# Mutating a minibinder against holo-[acyl-carrier-protein] synthase

The target is holo-[acyl-carrier-protein] synthase from Candidatus Fermentithermobacillaceae bacterium.

Target sequence: MGVHRIGVDVVTVDRIRRSLESHGEAFRRRLLTPDESRYCRGPREAERVAGRVAAKEAVMKVLGDGWPAIPWTSIEVLPDESGRPIARLTGKAAEAMRDLGLAAVDVSITHDGNLAIAAALGAGPTGEETR

Starting binder: SYEETAKNFKIDGEGAIKALIAALKLAEKHGLLELALFILKYQIKETKDPDEKKVIKSLYKQFKAKVEAANQ

Computed backbone of the complex, before any changes:
């Protein structure tokens, strides 16, 4: 009977594309870690960035707080070897996890046309279940 | 609590139903079918648009059937 929190967010790819076109590296540095920026580069950059933004927004809803209290780069979302997104929380995001009693955060990212759709689930320790 | 989770689970606008489905799938992945049902019941109450409400009710029936099948 652990703590569970869930959040969702939807981001339009075209909005991200316009932000990348207008602000370039400043936008990337604000929203993405260096590793995320390298991962997202290429023909599908707007789509990949939109997915990360949606995932970070969903995670912020799990945490009950967002930017500027939780910097965008304190939530890093990169694929594992299977291609599944893995969220890694550091700094202010990790502090928020701890304050809520959450031990882990999982995310999912789905694309549908011009939409990037993300969900996030925060869960407390999975230790022994007592009555 | 589930109430706090449901309150933070605000979906509106384009893609709202798809976002709900993504959340339900994530909850199901973690074996949290009761959380999924609670979210659906909450969204039925909060959703004003009749067509969206009908879709959410259909999702509720589908997830309830999953819970019942898993218990057999």

All structures and binding effects here are computed predictions, not laboratory measurements.

## T5→I/F9→M/K29→L

In the binder, T5 (helix 1) touches target I6, loop residue F9 touches target V8, and K29 (helix 2) forms a salt bridge with target D106. Is this mutant likely to hurt the interaction?

Yes, it is predicted to bind worse than the parent, the best design so far. I5 adds target H4, M9 shifts to target I6, and L29 only grazes the target. Losing the charge pair may contribute.

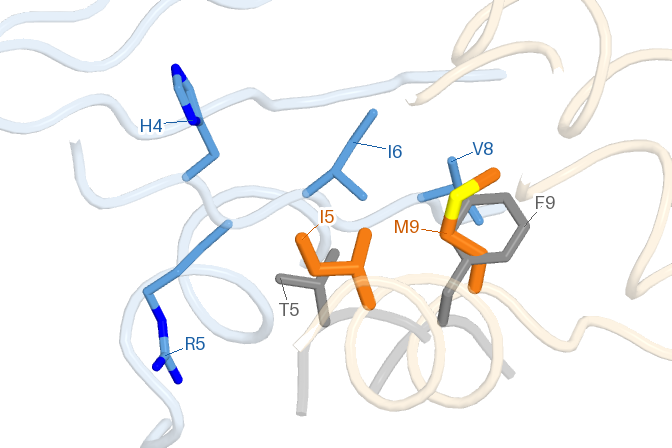
T5→I/F9→M near target H4, R5, I6 and V8, with old side chains gray, new ones orange and target residues blue. Throughout, dashed lines are the polar contacts of just the one model drawn; some don't hold up in repeat predictions, and the text doesn't count them.

## A22→Q/L35→A/I39→D

A22 (helix 2) grazes target S108, I117 and A119. In helix 3, L35 has no steady contact and I39 rests on target I6. Does binding rise, fall or hold?

The prediction falls, and the binder sits differently. D39 meets target K61, while Q22 and A35 find no lasting partner. A charge probably suits the greasy target I6 poorly.

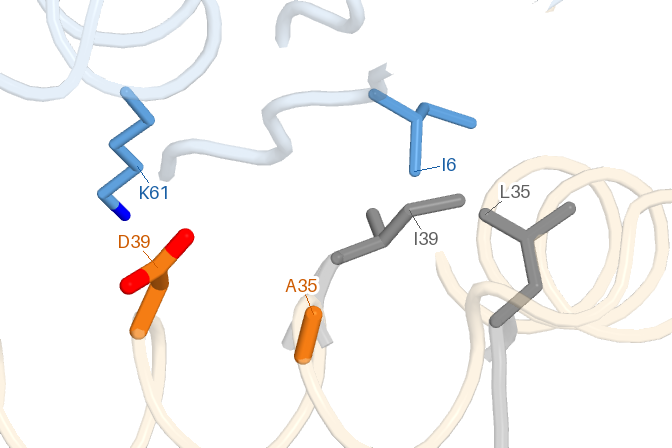
I39→D/L35→A near target I6 and K61, with the old binder laid onto the new pose.

## L26→I/A27→G/L32→F

L26 (helix 2) covers target D106 and A119 through L121, A27 brushes target I6, and loop residue L32 touches target H4 and L121. How should this mutant rank?

Far below the parent, with no reliable pose predicted. Isoleucine branches close to the backbone and glycine loosens helices, so either might disturb helix 2.

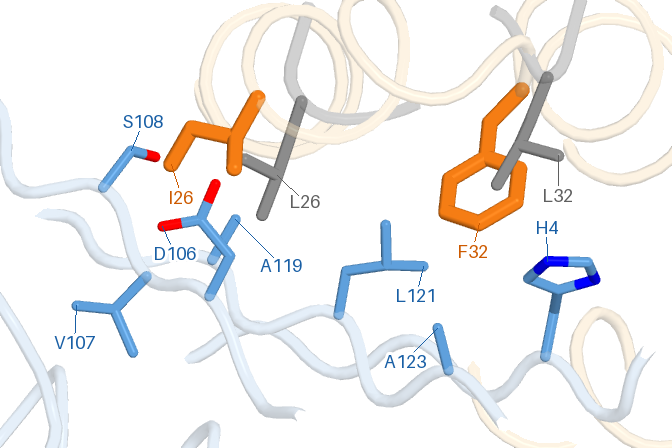
L26→I/L32→F laid onto the parent's pose, near target H4, D106, S108, A119 and L121.

## T5→E/N8→Q/I11→M

T5 rests on target I6, N8 (helix 1) skims target K61, and loop residue I11 skims target V8. What happens to binding?

It likely stays put, so the parent remains. E5 moves to target H4 and R5, Q8 has no steady partner, and M11 still only skims. This edge seems forgiving.

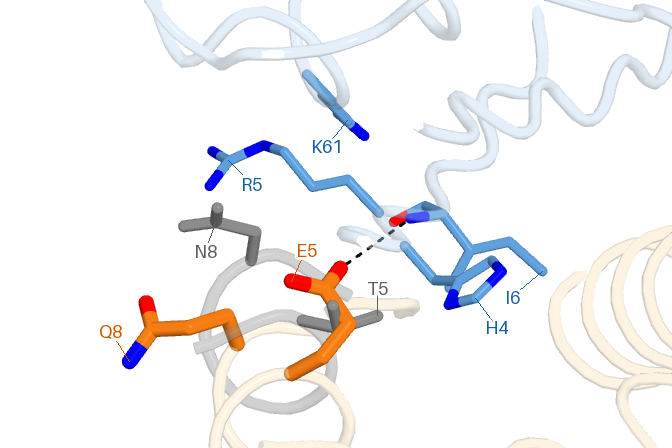
T5→E/N8→Q near target H4, R5, I6 and K61.

## L26→I/A27→F/L35→M

L26 lies across the target strands at D106 and A119 through L121, A27 grazes target I6, and L35 has no regular partner. Do these mutations favour binding?

They are predicted to disfavour it strongly, leaving no dependable pose. L26→I is a repeat suspect, though a ring at 27 could also crowd the interface.

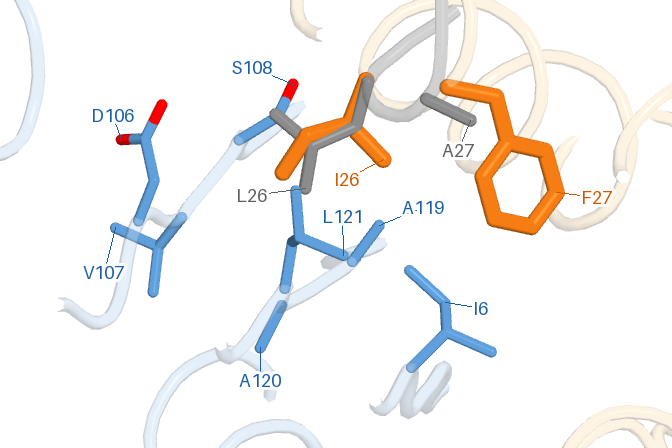
L26→I/A27→F near target I6, D106, A119 and L121.

## E4→F/L26→F/H30→N

E4 (helix 1) has no steady contact. L26 and H30 (helix 2) both touch target D106 and L121, with H30 hydrogen-bonding to the aspartate. Should we expect harm?

Yes, predicted binding is far worse. F26 adds target V107 and S108 and F4 finds nothing, while both N30 and K29 lose their bonds to target D106. Losing both together may be the cost.

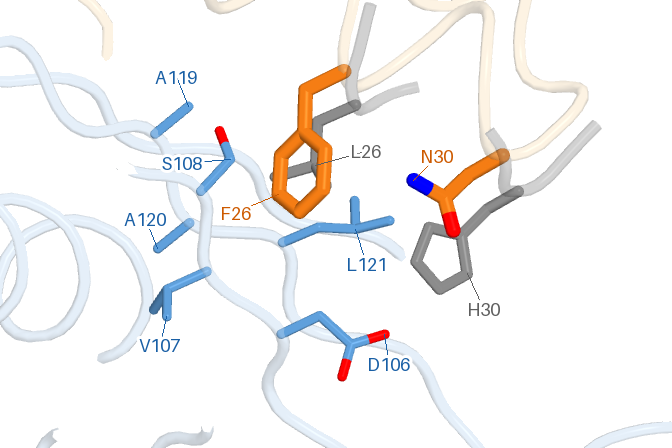
L26→F/H30→N near target D106, V107, S108 and L121.

## N8→D/L26→K/H30→N

Consider replacing N8, which skims target K61, along with L26 and H30, which share target D106 and L121. Is binding raised, lowered or preserved?

It is sharply lowered in the prediction, and no convincing pose emerges. Lysine at 26 would put a charge against largely nonpolar strand surface, a plausible cause.

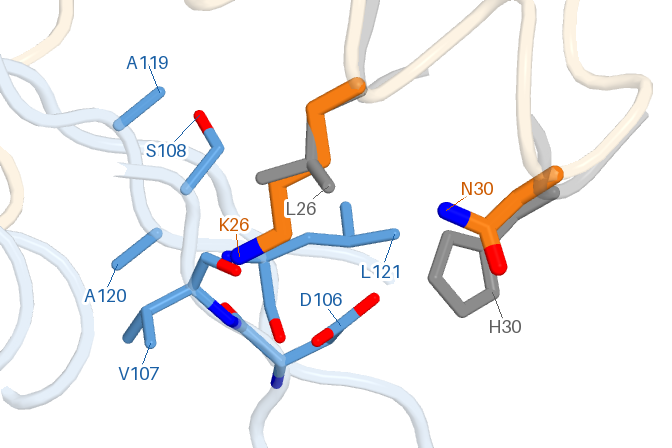
L26→K/H30→N laid onto the parent's pose, near target D106, A119 and L121.

## K18→R/A19→Q/L26→F

In helix 2, K18 pairs with target D112 and touches target I117, A19 meets target V8, and L26 covers target A119 through L121. Where does this mutant rank?

About level in predicted binding, so the parent stays. R18 keeps the salt bridge, Q19 adds target D9 and V10, and F26 spreads wider. Binder D12 gains a bridge to target K61 as K29 loses its own. Phenylalanine at 26 can evidently be accommodated.

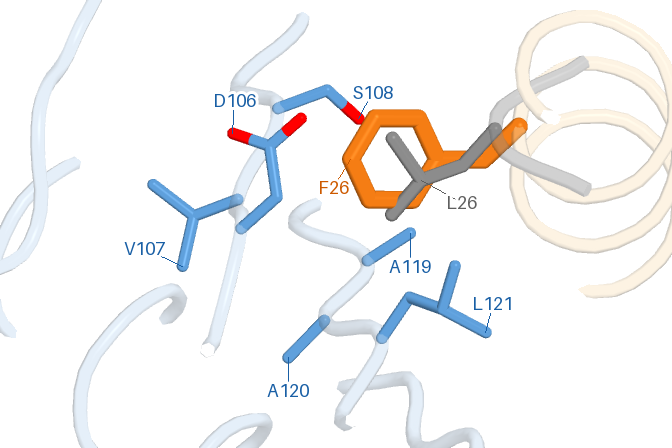
L26→F near target D106, V107, S108 and A119 through L121.

## F9→Y/A19→M/K29→L

F9 and A19 both touch target V8, and K29 pairs with target D106. What becomes of binding?

It likely drops steeply, with no trustworthy pose. Glutamine fitted at 19, so size alone is a weak explanation. K29→L recurs, but its share is unclear.

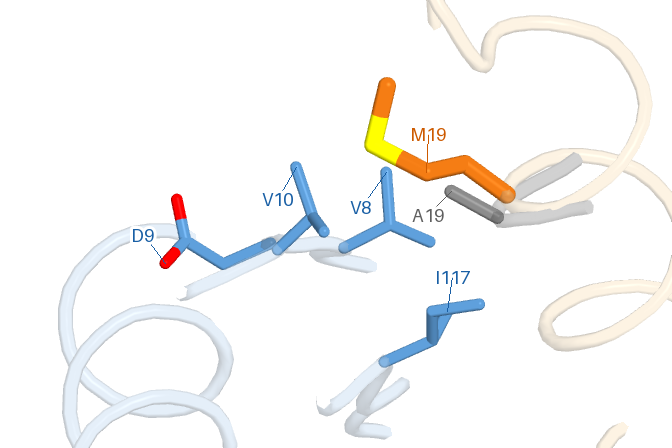
A19→M near target V8, D9, V10 and I117.

## T5→E/E14→D/H30→N

T5 touches target I6, loop residue E14 touches target L115, and H30 bonds to target D106. Is binding favoured or disfavoured?

Neither, the prediction suggests, and the parent stays. E5 hydrogen-bonds to the backbone of target I6, while the shorter D14 loosens its contact. N30 keeps the bond to target D106 here, which may be why it is tolerated.

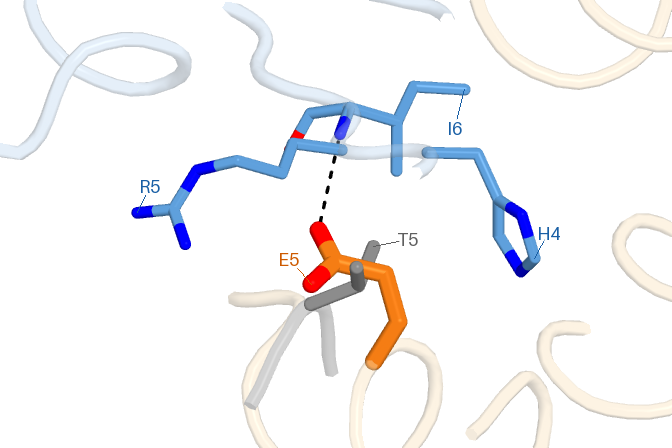
T5→E near target H4, R5 and I6.

## N8→Q/A22→L/F63→Y

N8 brushes target K61, A22 hardly reaches target S108, I117 and A119, and F63 (helix 4) has no steady contact. Is this likely to hurt?

No, it should actually help, and this mutant becomes the parent. L22 spans target S108 through T110 and I117 through A119, while Q8 only grazes target R5 and Y63 stays clear. Leucine probably fills space that alanine left empty, although it is not tested alone.

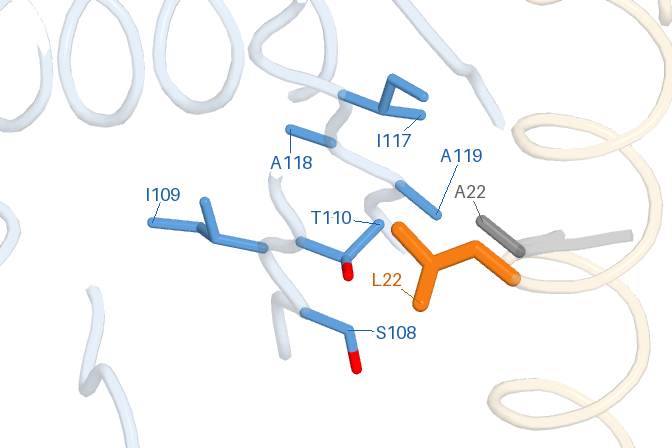
A22→L against target S108 through T110 and I117 through A119.

## E14→D/L22→F/H30→N

E14 touches target L115, L22 spans the strands bearing target S108 and I117, and H30 bonds to target D106. Does binding rise, fall or hold?

The prediction falls a long way. F22 misses target A119, D14 loosens, and N30 loses the hydrogen bond. The other two mutations were tolerated together earlier, so the rigid ring at 22 is the likeliest problem.

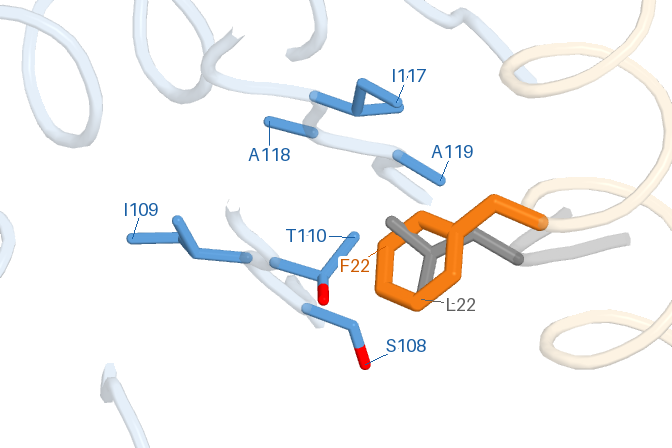
L22→F near target S108 through T110 and I117 through A119.

## F9→V/K18→P/I39→V

F9 now touches target I6 and V8, K18 touches target T110, D112 and I117, and I39 touches target I6. How does this mutant compare?

It is predicted to be about level, and the parent stays. V9 keeps both partners, P18 keeps only target I117, and V39 withdraws. Binder Q8 settles onto target R5 and I6, perhaps compensating.

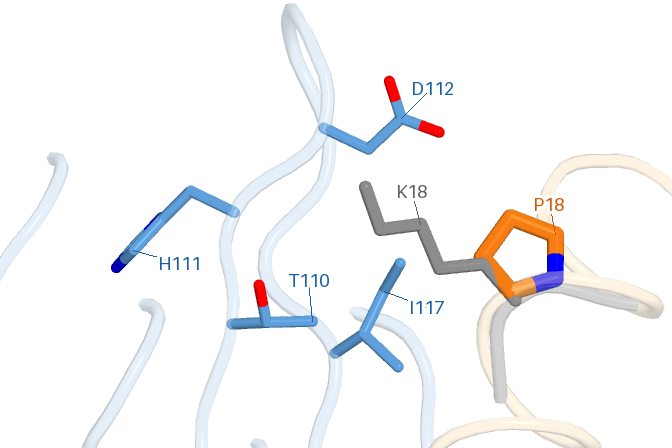
K18→P near target T110, H111, D112 and I117.

## S1→L/K10→N/A19→F

The terminal S1 has no steady partner, loop residue K10 grazes target V8, and A19 sits against that same valine. What happens to binding?

It likely plunges, and the pose becomes uncertain. Phenylalanine may fit poorly at 19, where the polar, flexible glutamine was accommodated.

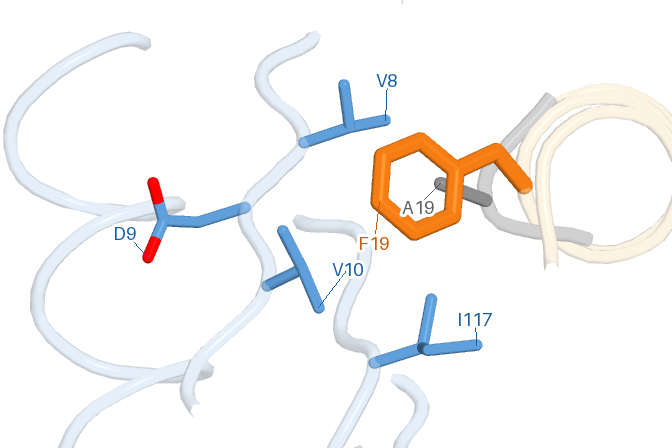
A19→F near target V8, D9, V10 and I117.

## Y2→S/H30→N/I56→L

Y2 (helix 1) rests on target H4, H30 touches target D106 and L121, and I56 (helix 4) has no steady contact. Does this set favour binding?

It disfavours predicted binding. S2 scarcely reaches target H4, L56 stays clear, and N30 keeps its hydrogen bond but packs only on target L121. Thinner packing may be responsible.

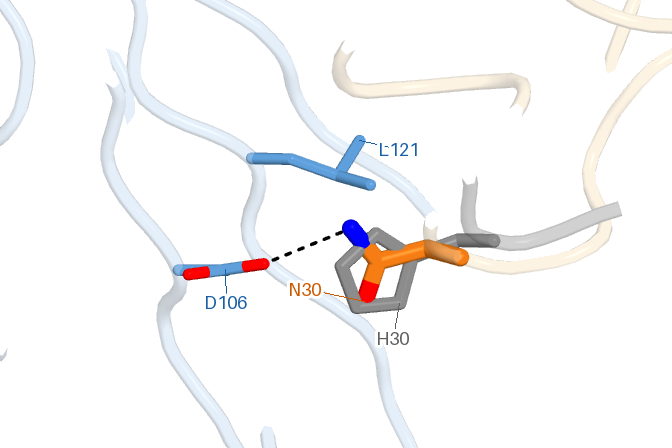
H30→N near target D106 and L121.

## F9→Q/I11→T/H30→K

F9 and I11 both lie against target V8, while H30 bonds to target D106. Is the interaction likely to suffer?

Yes, the predicted loss is large. Q9 gives up target V8, though T11 keeps it. K30 forms a salt bridge with target D106, but K29 loses its own. The bridge merely moves, and the more polar loop probably suits the valine less well.

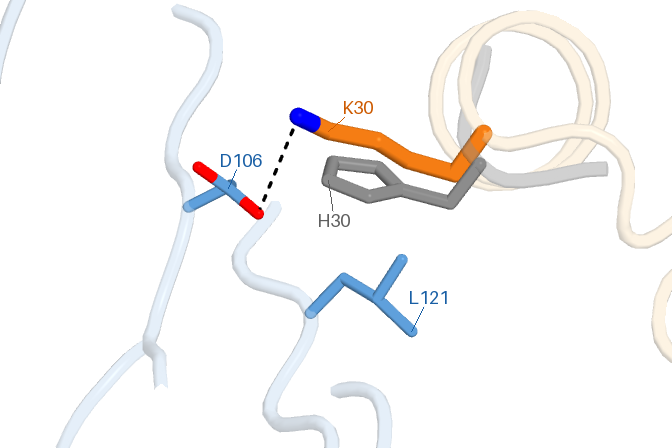
H30→K near target D106 and L121.

## L22→W/L26→I/L32→E

Consider changing the leucines that run from target T110 (L22) across target A119 (L26) to target H4 and L121 (L32). Is binding raised, lowered or preserved?

Predicted binding is greatly lowered, with no credible pose. A bulky ring, an early-branching side chain and a new charge could each spoil this nonpolar stripe.

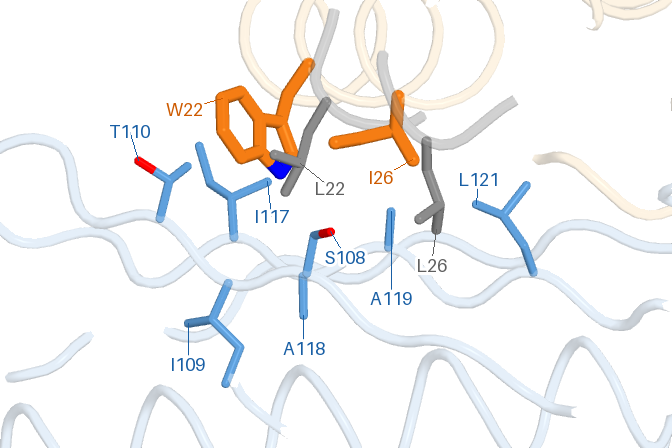
L22→W/L26→I near target S108, T110, I117, A119 and L121.

## F9→V/A27→L/I39→V

F9 touches target I6 and V8, A27 has no steady contact in this parent, and I39 touches target I6. How should this mutant rank?

Above the parent in predicted binding, so it is kept. L27 reaches target I6 and L121, V9 keeps its partners, and V39 withdraws. Binder Q8 hydrogen-bonds to the backbone of target I6. Both valines appeared earlier in a level mutant with K18→P, so the added packing at 27 probably contributes.

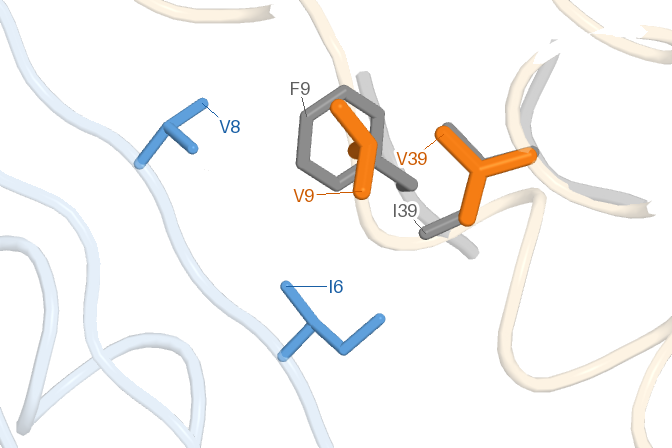
F9→V/I39→V near target I6 and V8.

## What the target wants

The best design carries N8→Q/F9→V/A22→L/A27→L/I39→V/F63→Y and is predicted to bind far better than the start, with a confidently modelled interface.

Final binder: SYEETAKQVKIDGEGAIKALILALKLLEKHGLLELALFVLKYQIKETKDPDEKKVIKSLYKQYKAKVEAANQ

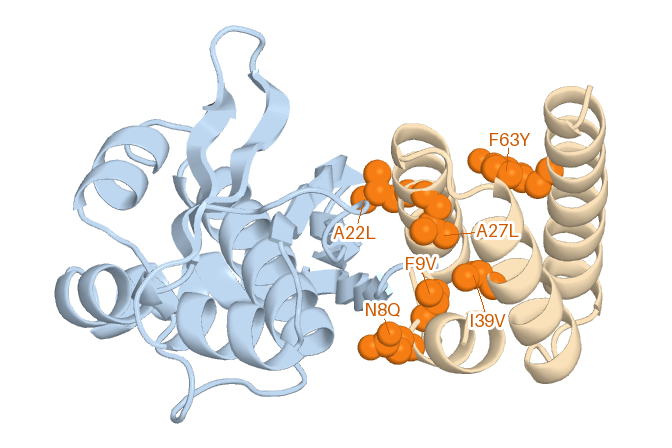
The final complex, with the target pale blue, the binder pale orange and mutated side chains as orange spheres.

The predictions favour leucines at binder positions 22, 26, 27 and 32, covering the target's strands around I6, S108 and I117 through L121. Nearby, they favour a nonpolar residue at 9 against target V8, and valine is enough.

Polar partners frame this patch. The best design places H30 and K29 at target D106, K18 at target D112, and Q8 along the backbone of target I6, though neither salt bridge appears essential.

The predictions argue against rings at 22, isoleucine or lysine at 26, methionine or phenylalanine at 19, aspartate at 39, and replacing K29 or H30. Every mutation was tested alongside others, so each preference remains an inference.